The starting design is a 125-residue nanobody that sits against a SIP domain-containing protein from Citricoccus, its binding loops spread over a helix, a strand and a histidine-rich loop.

Target sequence: MSGASHFLFVGDHRDVELIARILATLPDTSYGQVFIEVPSDQCIVPIAAPQGMTVHWLLNSPQDAPAAPGDRALQALNAWAVEWMADHLTGHDLPYLMWVGCHGNLGVSERCRDLSAVNGELHLHHPHFH

Starting nanobody: EVQLVESGGGLVQPGGSLRLSCAASGFSIRFSFIAWFRQAPGKEREGVSGIVALFDETYYADSVKGRFTISSDNAKNTVYLQMNSLRPEDTAVYYCARGFLGDDVTLDPDDMDYWGKGTLVTVSS

Predicted starting complex, target first:
Amino acid sequence: MSGASHFLFVGDHRDVELIARILATLPDTSYGQVFIEVPSDQCIVPIAAPQGMTVHWLLNSPQDAPAAPGDRALQALNAWAVEWMADHLTGHDLPYLMWVGCHGNLGVSERCRDLSAVNGELHLHHPHFH
Amino acid sequence: EVQLVESGGGLVQPGGSLRLSCAASGFSIRFSFIAWFRQAPGKEREGVSGIVALFDETYYADSVKGRFTISSDNAKNTVYLQMNSLRPEDTAVYYCARGFLGDDVTLDPDDMDYWGKGTLVTVSS
């Protein structure tokens, strides 16, 4: 578990179970943020996580300006990167581990590809980016 | 820099054994799906075995079940493939690859984002 202490999880409703499984394996000293996009507040469920992890639910509902699945998650990813990584994306030994689901959202995949291309030592896990 | 370096290939007689190693650097194997693929001359690259170290979950192609065992050593950041009861049809270049940690991992080369350069295994009399 060397190196990583600050975790980011970004997903949609299909990723909830896997994210919960991963969070259950993390040391109690872990900290960071979880962003999960769901189609309604009825999809919000309790998630056990280390005390330093904050879970943020992102509603993609008809009452708001509706967005394509994963678009709220992409906004959260971008905001997080600006807040935590903007001055450090070119560094080494970064404390971040990023797990980004949202399978099928091209914007999410392109953002993950861009982040990885800027810093090849970034610990970013995302399905199907090339 | 992400790297995967395979070693342990060589020439072995049918029925023999080899242990392949995949040494990873630049990331933690614990949070990855690590898989072995192989490619025989003139054939497509095919999945052999995979491991999700975080959950201690292992995957095997039907052709190698019972003969091959995948394992990991997180302290050394290394994945191993123990190959027993080797047959001539096991002859191939063996590649280590990194994939996404997901609920429903598969041994599909299109799901892998980093590849090693391979190590040759030859099973011959």
């Amino acid at each position: 578990m060397s190196g990583a202490s600050h975790f980011l999880f970004v997903g949609d409703h299909r990723d909830v179970e896997l994210i919960a499984r991963i969070l259950a394996t993390l040391p109690d000293t872990s900290y960071g943020q979880v962003f999960i996009e769901v189609p309604s507040d009825q999809c919000i469920v309790p998630i056990a996580a280390p005390q330093g992890m904050t879970v943020h639910w992102l509603l993609n509902s008809p009452q708001d300006a509706p967005a394509a699945p994963g678009d709220r998650a992409l906004q959260a990813l971008n905001a997080w990167a600006v807040e935590w990584m903007a001055d450090h994306l070119t560094g080494h030994d970064l404390p971040y581990l990023m797990w980004v689901g949202c399978h099928g959202n091209l914007g999410v995949s392109e953002r993950c590809r861009d982040l990885s291309a800027v810093n090849g030592e970034l610990h970013l896990h995302h399905p199907h980016f090339h | 820099e992400v790297q995967l370096v395979e070693s342990g290939g060589g020439l072995v007689q049918p029925g023999g054994s080899l242990r392949l190693s995949c040494a990873a650097s630049g990331f933690s194997i614990r949070f990855s799906f690590i898989a072995w693929f192989r490619q025989a001359p003139g054939k497509e690259r095919e999945g052999v075995s995979g491991i999700v170290a975080l959950f201690d979950e292992t995957y095997y192609a039907d052709s190698v079940k019972g003969r091959f065992t995948i394992s990991s050593d997180n302290a050394k950041n290394t994945v191993y493939l123990q190959m027993n009861s080797l047959r001539p049809e096991d002859t191939a270049v063996y590649y280590c690859a990194r994939g996404f940690l997901g609920d429903d991992v598969t041994l599909d080369p299109d799901d892998m984002d980093y590849w090693g350069k391979g190590t040759l295994v030859t099973v011959s009399s």

All structures and binding effects described here are computed, not measured. Residues are numbered sequentially along each chain, not by an antibody scheme.

In the binder's CDR1, Phe31 lies against target Leu26, Leu97 and His125. In CDR2, Leu54 and Phe55 cover the target helix, while Glu57 pairs with its Arg21. In CDR3, Phe100 and Leu101 lie beside target Trp99, and framework Glu1 makes a backbone hydrogen bond to target Glu121. Each step mutates the best binder so far, called the parent sequence.

The first step changes arginine 98 to lysine, phenylalanine 100 to leucine, aspartate 103 to glycine and aspartate 113 to asparagine. Phe100 rests on target Trp99, His125, His126 and Pro127, Asp103 grazes target Arg14 and Leu18, and the others make no lasting contact. Once these mutations are in the sequence, predicted affinity is far lower. No reliable pose emerges. Losing the ring at position 100 may contribute, but its effect is not isolated.

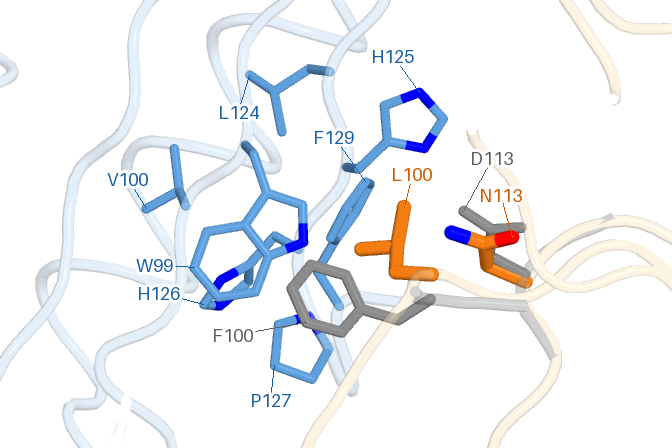
Phenylalanine 100 to leucine and aspartate 113 to asparagine are overlaid on the parent pose near target Trp99 and His125, with old side chains gray, new ones orange and target residues blue. Throughout, dashed lines are the polar contacts of just the one model drawn; a bond that most other predictions lack is treated as absent in the text.

The binder is next altered by serine 28 to tryptophan, leucine 54 to isoleucine, phenylalanine 100 to histidine and aspartate 103 to arginine. Ser28 has no steady partner, Leu54 touches target Ile22 and Thr25, and Phe100 and Asp103 sit as before. The modelled grip is greatly tightened, and this variant becomes the parent sequence.

Trp28 reaches target Ser2, Ala4, Leu97 and His123, while Ile54 keeps leucine's contacts. His100 hydrogen-bonds to target His125, and Arg103 forms a salt bridge with target Asp15, despite lying against the like-charged target Arg14. Added buried surface and polar pairing probably help, though no single mutation can be credited.

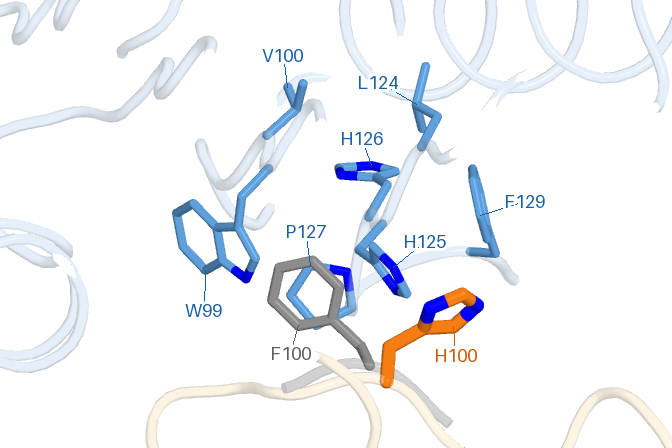
Phenylalanine 100 to histidine is shown beside target Trp99, His125, His126 and Pro127.

The next step changes phenylalanine 55 to methionine and arginine 103 to lysine. Phe55 spans target Leu18, Arg21, Ile22 and Thr25, and Arg103 pairs with target Asp15. One would expect this variant to bind far more weakly than the parent sequence. It cannot be placed with confidence, perhaps for want of the flat ring, the guanidinium group or both.

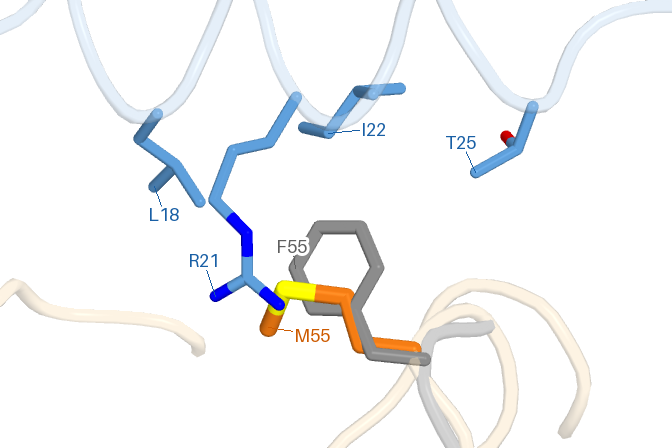
Phenylalanine 55 to methionine is overlaid on the parent pose near target Leu18, Arg21, Ile22 and Thr25.

Glutamate 57 to aspartate shortens the side chain that pairs with target Arg21. Once it is in the sequence, computed affinity is much lower. The salt bridge survives, but binder His100 loses its hydrogen bond to target His125. Keeping the bridge with a shorter arm may shift the binder enough to disturb another loop.

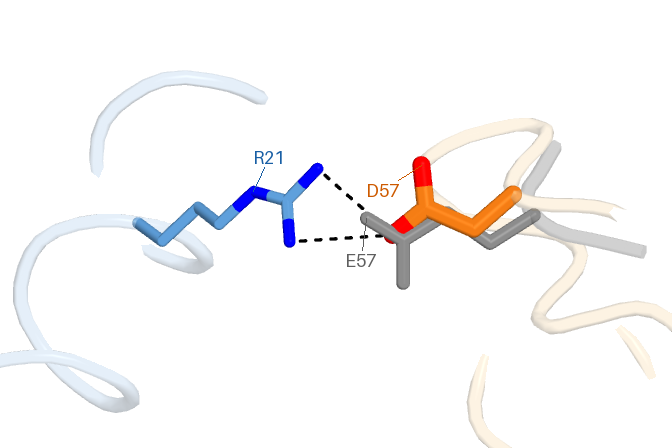
Glutamate 57 to aspartate is shown with target Arg21.

The binder is then altered by leucine 101 to arginine. Leu101 contacts target Leu18 and Ile22 and makes a backbone hydrogen bond to target Trp99. The predicted grip is thereby greatly loosened, with no dependable pose. A long, charged side chain probably suits this hydrophobic patch poorly.

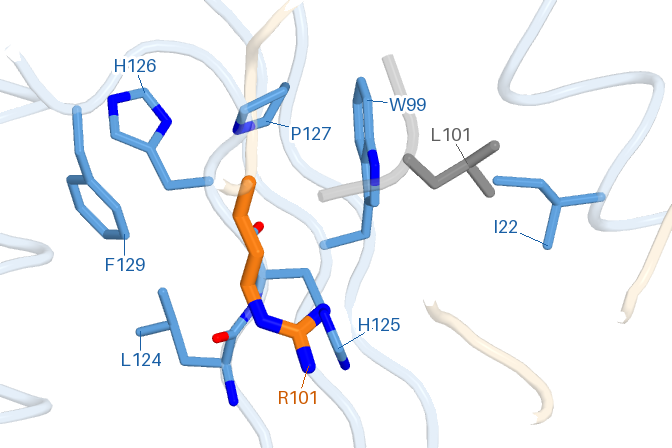
Leucine 101 to arginine is overlaid on the parent pose near target Ile22 and Trp99.

Phenylalanine 31 to tyrosine comes with glycine 102 to serine. Phe31 touches target Phe7, Leu26, Leu97 and His125, with a backbone hydrogen bond to the last, while Gly102 skims target Leu18 and Pro127. One would expect this variant to bind more tightly, and it becomes the parent sequence. Tyr31 keeps the hydrophobic partners but gives up target His125, and Ser102 settles against target Pro127 and Phe129. That added packing may explain the gain, although either mutation could be responsible.

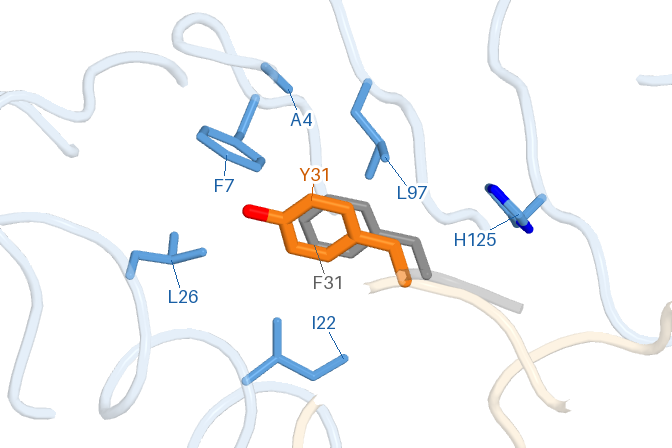
Phenylalanine 31 to tyrosine is shown among target Phe7, Leu26, Leu97 and His125.

The following step changes arginine 30 to serine, leucine 101 to serine, serine 102 to aspartate and arginine 103 to lysine. Arg30 hydrogen-bonds to the backbone of target Thr25, and the CDR3 residues meet target Arg14, Asp15, Ile22, Trp99, Pro127 and Phe129. With these mutations in place, predicted affinity falls sharply. No convincing pose remains, and too many interactions change together to single out a cause.

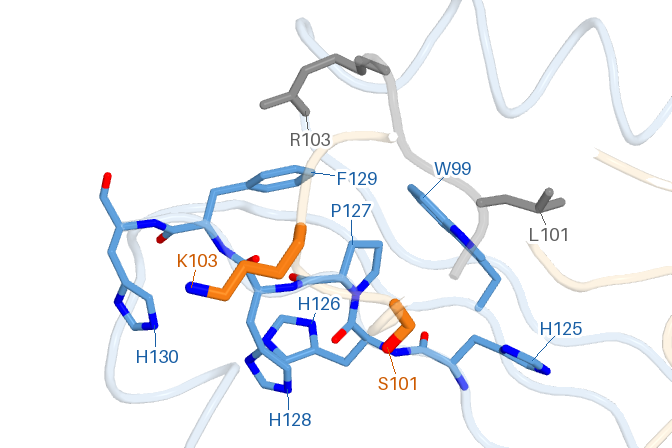
Arginine 103 to lysine and leucine 101 to serine are overlaid on the parent pose near target Trp99, Pro127 and Phe129.

The binder is altered by tyrosine 31 to tryptophan and arginine 103 to lysine. Tyr31 nestles among target Phe7, Leu26 and Leu97, and Arg103 bridges to target Asp15. The modelled grip is greatly loosened, and the placement is uncertain. The indole may be too large, but lysine 103 also appears in two earlier variants that fare poorly and is just as suspect.

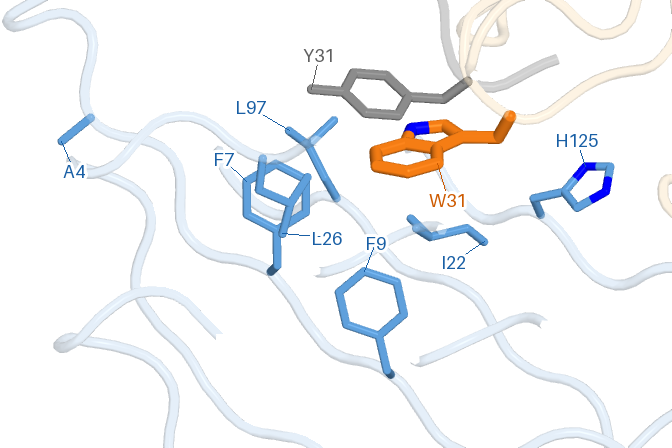
Tyrosine 31 to tryptophan is shown among target Phe7, Leu26 and Leu97.

Arginine 98 to tyrosine replaces a residue that only brushes target His125. One would expect this variant to bind more weakly than the parent sequence. Tyr98 does pack against that histidine, so the contacts do not explain the loss.

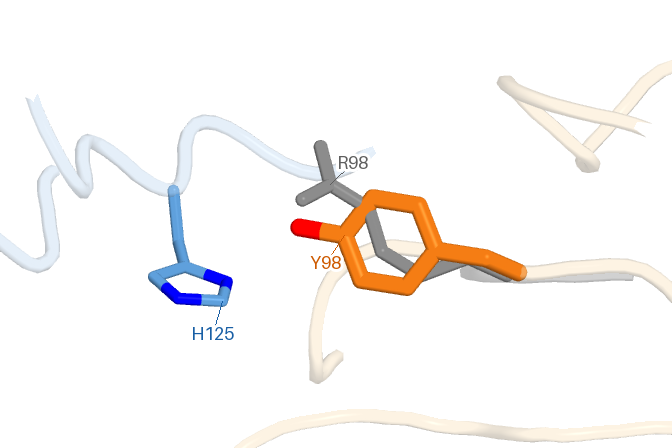
Arginine 98 to tyrosine is shown beside target His125.

Isoleucine 54 to phenylalanine enlarges a side chain resting on target Thr25. Once it is in the sequence, affinity is predicted to be far lower, and no trustworthy pose is found. Since leucine and isoleucine both fit here, the ring probably needs more room than the helix surface allows.

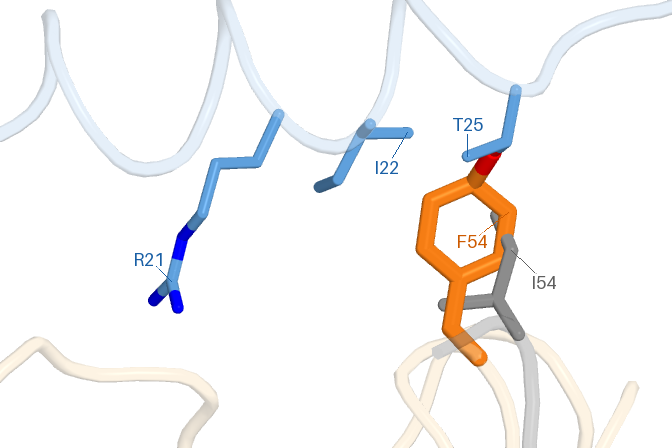
Isoleucine 54 to phenylalanine is shown beside target Arg21, Ile22 and Thr25.

The binder is next altered by leucine 101 to isoleucine. In this parent, Leu101 touches target Ile22 and keeps its backbone bond to target Trp99. The computed grip is thereby tightened, and the mutation is carried forward. Ile101 retains the bond but leans on target Leu18 instead, while binder Trp28 gains contact with target Tyr96. Branching nearer the backbone may fit better while preserving hydrophobic character.

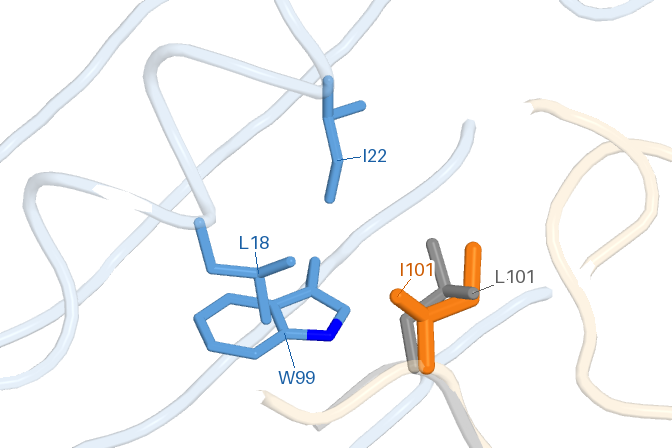
Leucine 101 to isoleucine is shown with target Leu18, Ile22 and Trp99.

Isoleucine 101 to threonine is paired with aspartate 110 to tyrosine. Ile101 lies against target Leu18, and Asp110 scarcely reaches target His130. One would expect this variant to bind much more weakly than the parent sequence. It has no well-defined pose. Threonine keeps the branching but is smaller and polar, which plausibly costs hydrophobic contact, though Tyr110 may share the blame.

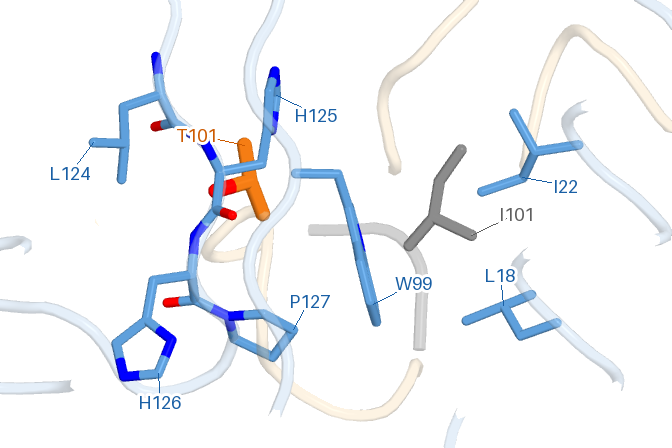
Isoleucine 101 to threonine is overlaid on the parent pose near target Leu18, Ile22 and Trp99.

Serine 102 to tryptophan replaces a small residue lying against target Pro127. With this mutation in the sequence, predicted affinity drops steeply, and the binder cannot be reliably placed. Glycine and serine are both accommodated, suggesting that this part of CDR3 has little room for bulk.

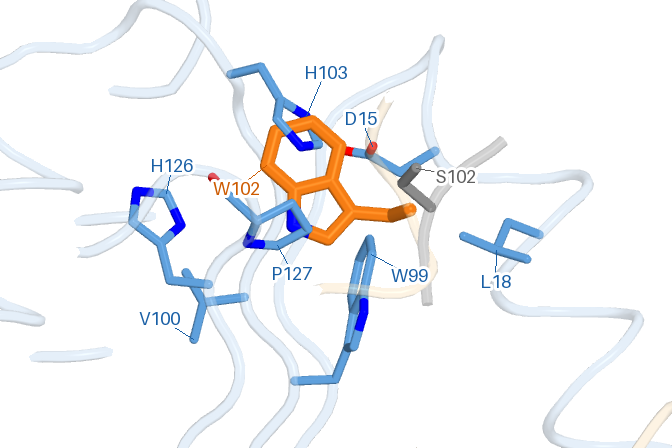
Serine 102 to tryptophan is overlaid on the parent pose near target Leu18, Trp99 and Pro127.

The binder is altered by glycine 26 to leucine and serine 32 to glutamine. Gly26 grazes target Met1 and His123, and Ser32 grazes target His125. The modelled grip is thereby greatly loosened. The new leucine stays peripheral, Gln32 hydrogen-bonds to target His125, and binder Arg103 gains target Leu18. However, binder Trp28 loses target Tyr96 and binder His100 loses target His126, so the new contacts may come at the expense of better ones.

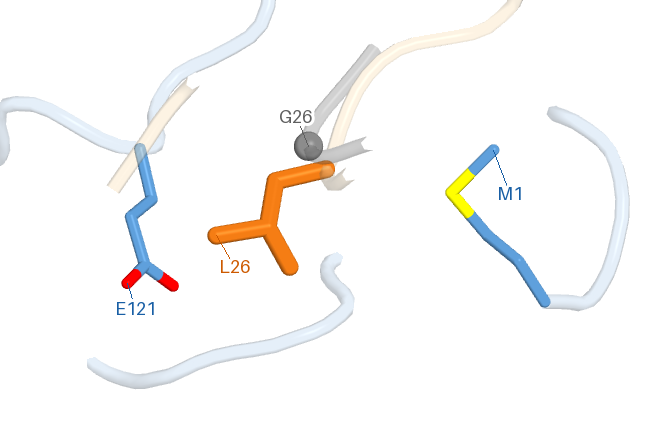
Glycine 26 to leucine is shown near target Met1 and Glu121.

Tyrosine 31 to serine is combined with histidine 100 to asparagine. Tyr31 contacts target Phe7, Leu26 and Leu97, while His100 hydrogen-bonds to target His125 and lies along target His126 and Pro127. One would expect this variant to bind far more weakly than the parent sequence. No credible pose results, probably because removing both rings strips away packing surface, though their shares cannot be separated.

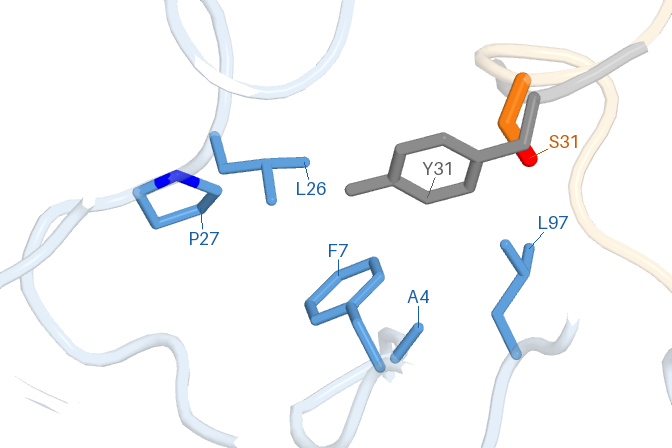
Tyrosine 31 to serine is overlaid on the parent pose near target Phe7, Leu26 and Leu97.

The best design overall differs from the start by Trp28, Tyr31, Ile54, His100, Ile101, Ser102 and Arg103. It is predicted to bind far more tightly than the starting nanobody, through a confidently modelled interface.

Final nanobody: EVQLVESGGGLVQPGGSLRLSCAASGFWIRYSFIAWFRQAPGKEREGVSGIVAIFDETYYADSVKGRFTISSDNAKNTVYLQMNSLRPEDTAVYYCARGHISRDVTLDPDDMDYWGKGTLVTVSS

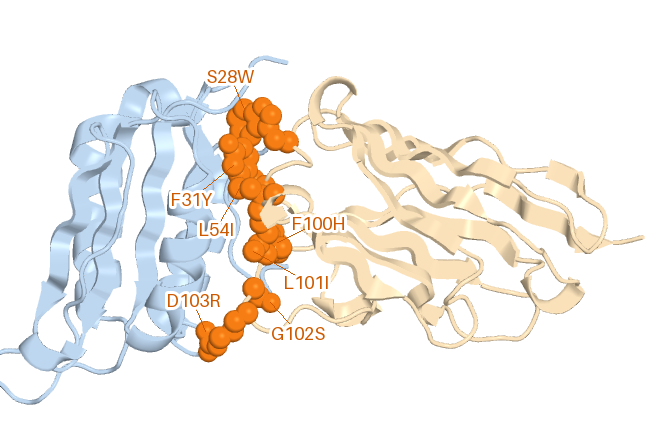
The whole final complex is shown with the target pale blue, the binder pale orange and side chains that differ from the start as orange spheres.

The predictions favor a binder that engages this target with all three loops. In CDR1, they favor tryptophan at 28, between the target's amino terminus and its strand at Tyr96 and Leu97, and a tyrosine-sized ring at 31, against target Phe7, Leu26 and Leu97. Binder Arg30 adds a hydrogen bond to the target backbone. Along the target helix, CDR2 does best with an aliphatic residue at 54, phenylalanine at 55 and the full reach of glutamate at 57. In CDR3, the favored set is histidine at 100 for target His125, isoleucine at 101 for target Leu18, a small residue at 102 and arginine at 103 for target Asp15.

Single mutations support the preferences at 54, 57, 101 and 102, while the rest are inferred from contacts and combined changes. The predictions argue against bulky rings at 54 or 102, a shorter acid at 57, tyrosine at 98 and arginine at 101. With less certainty, they also disfavor small polar residues at 101, lysine at 103 and larger side chains at 26 and 32, where an added contact does not bring tighter predicted binding.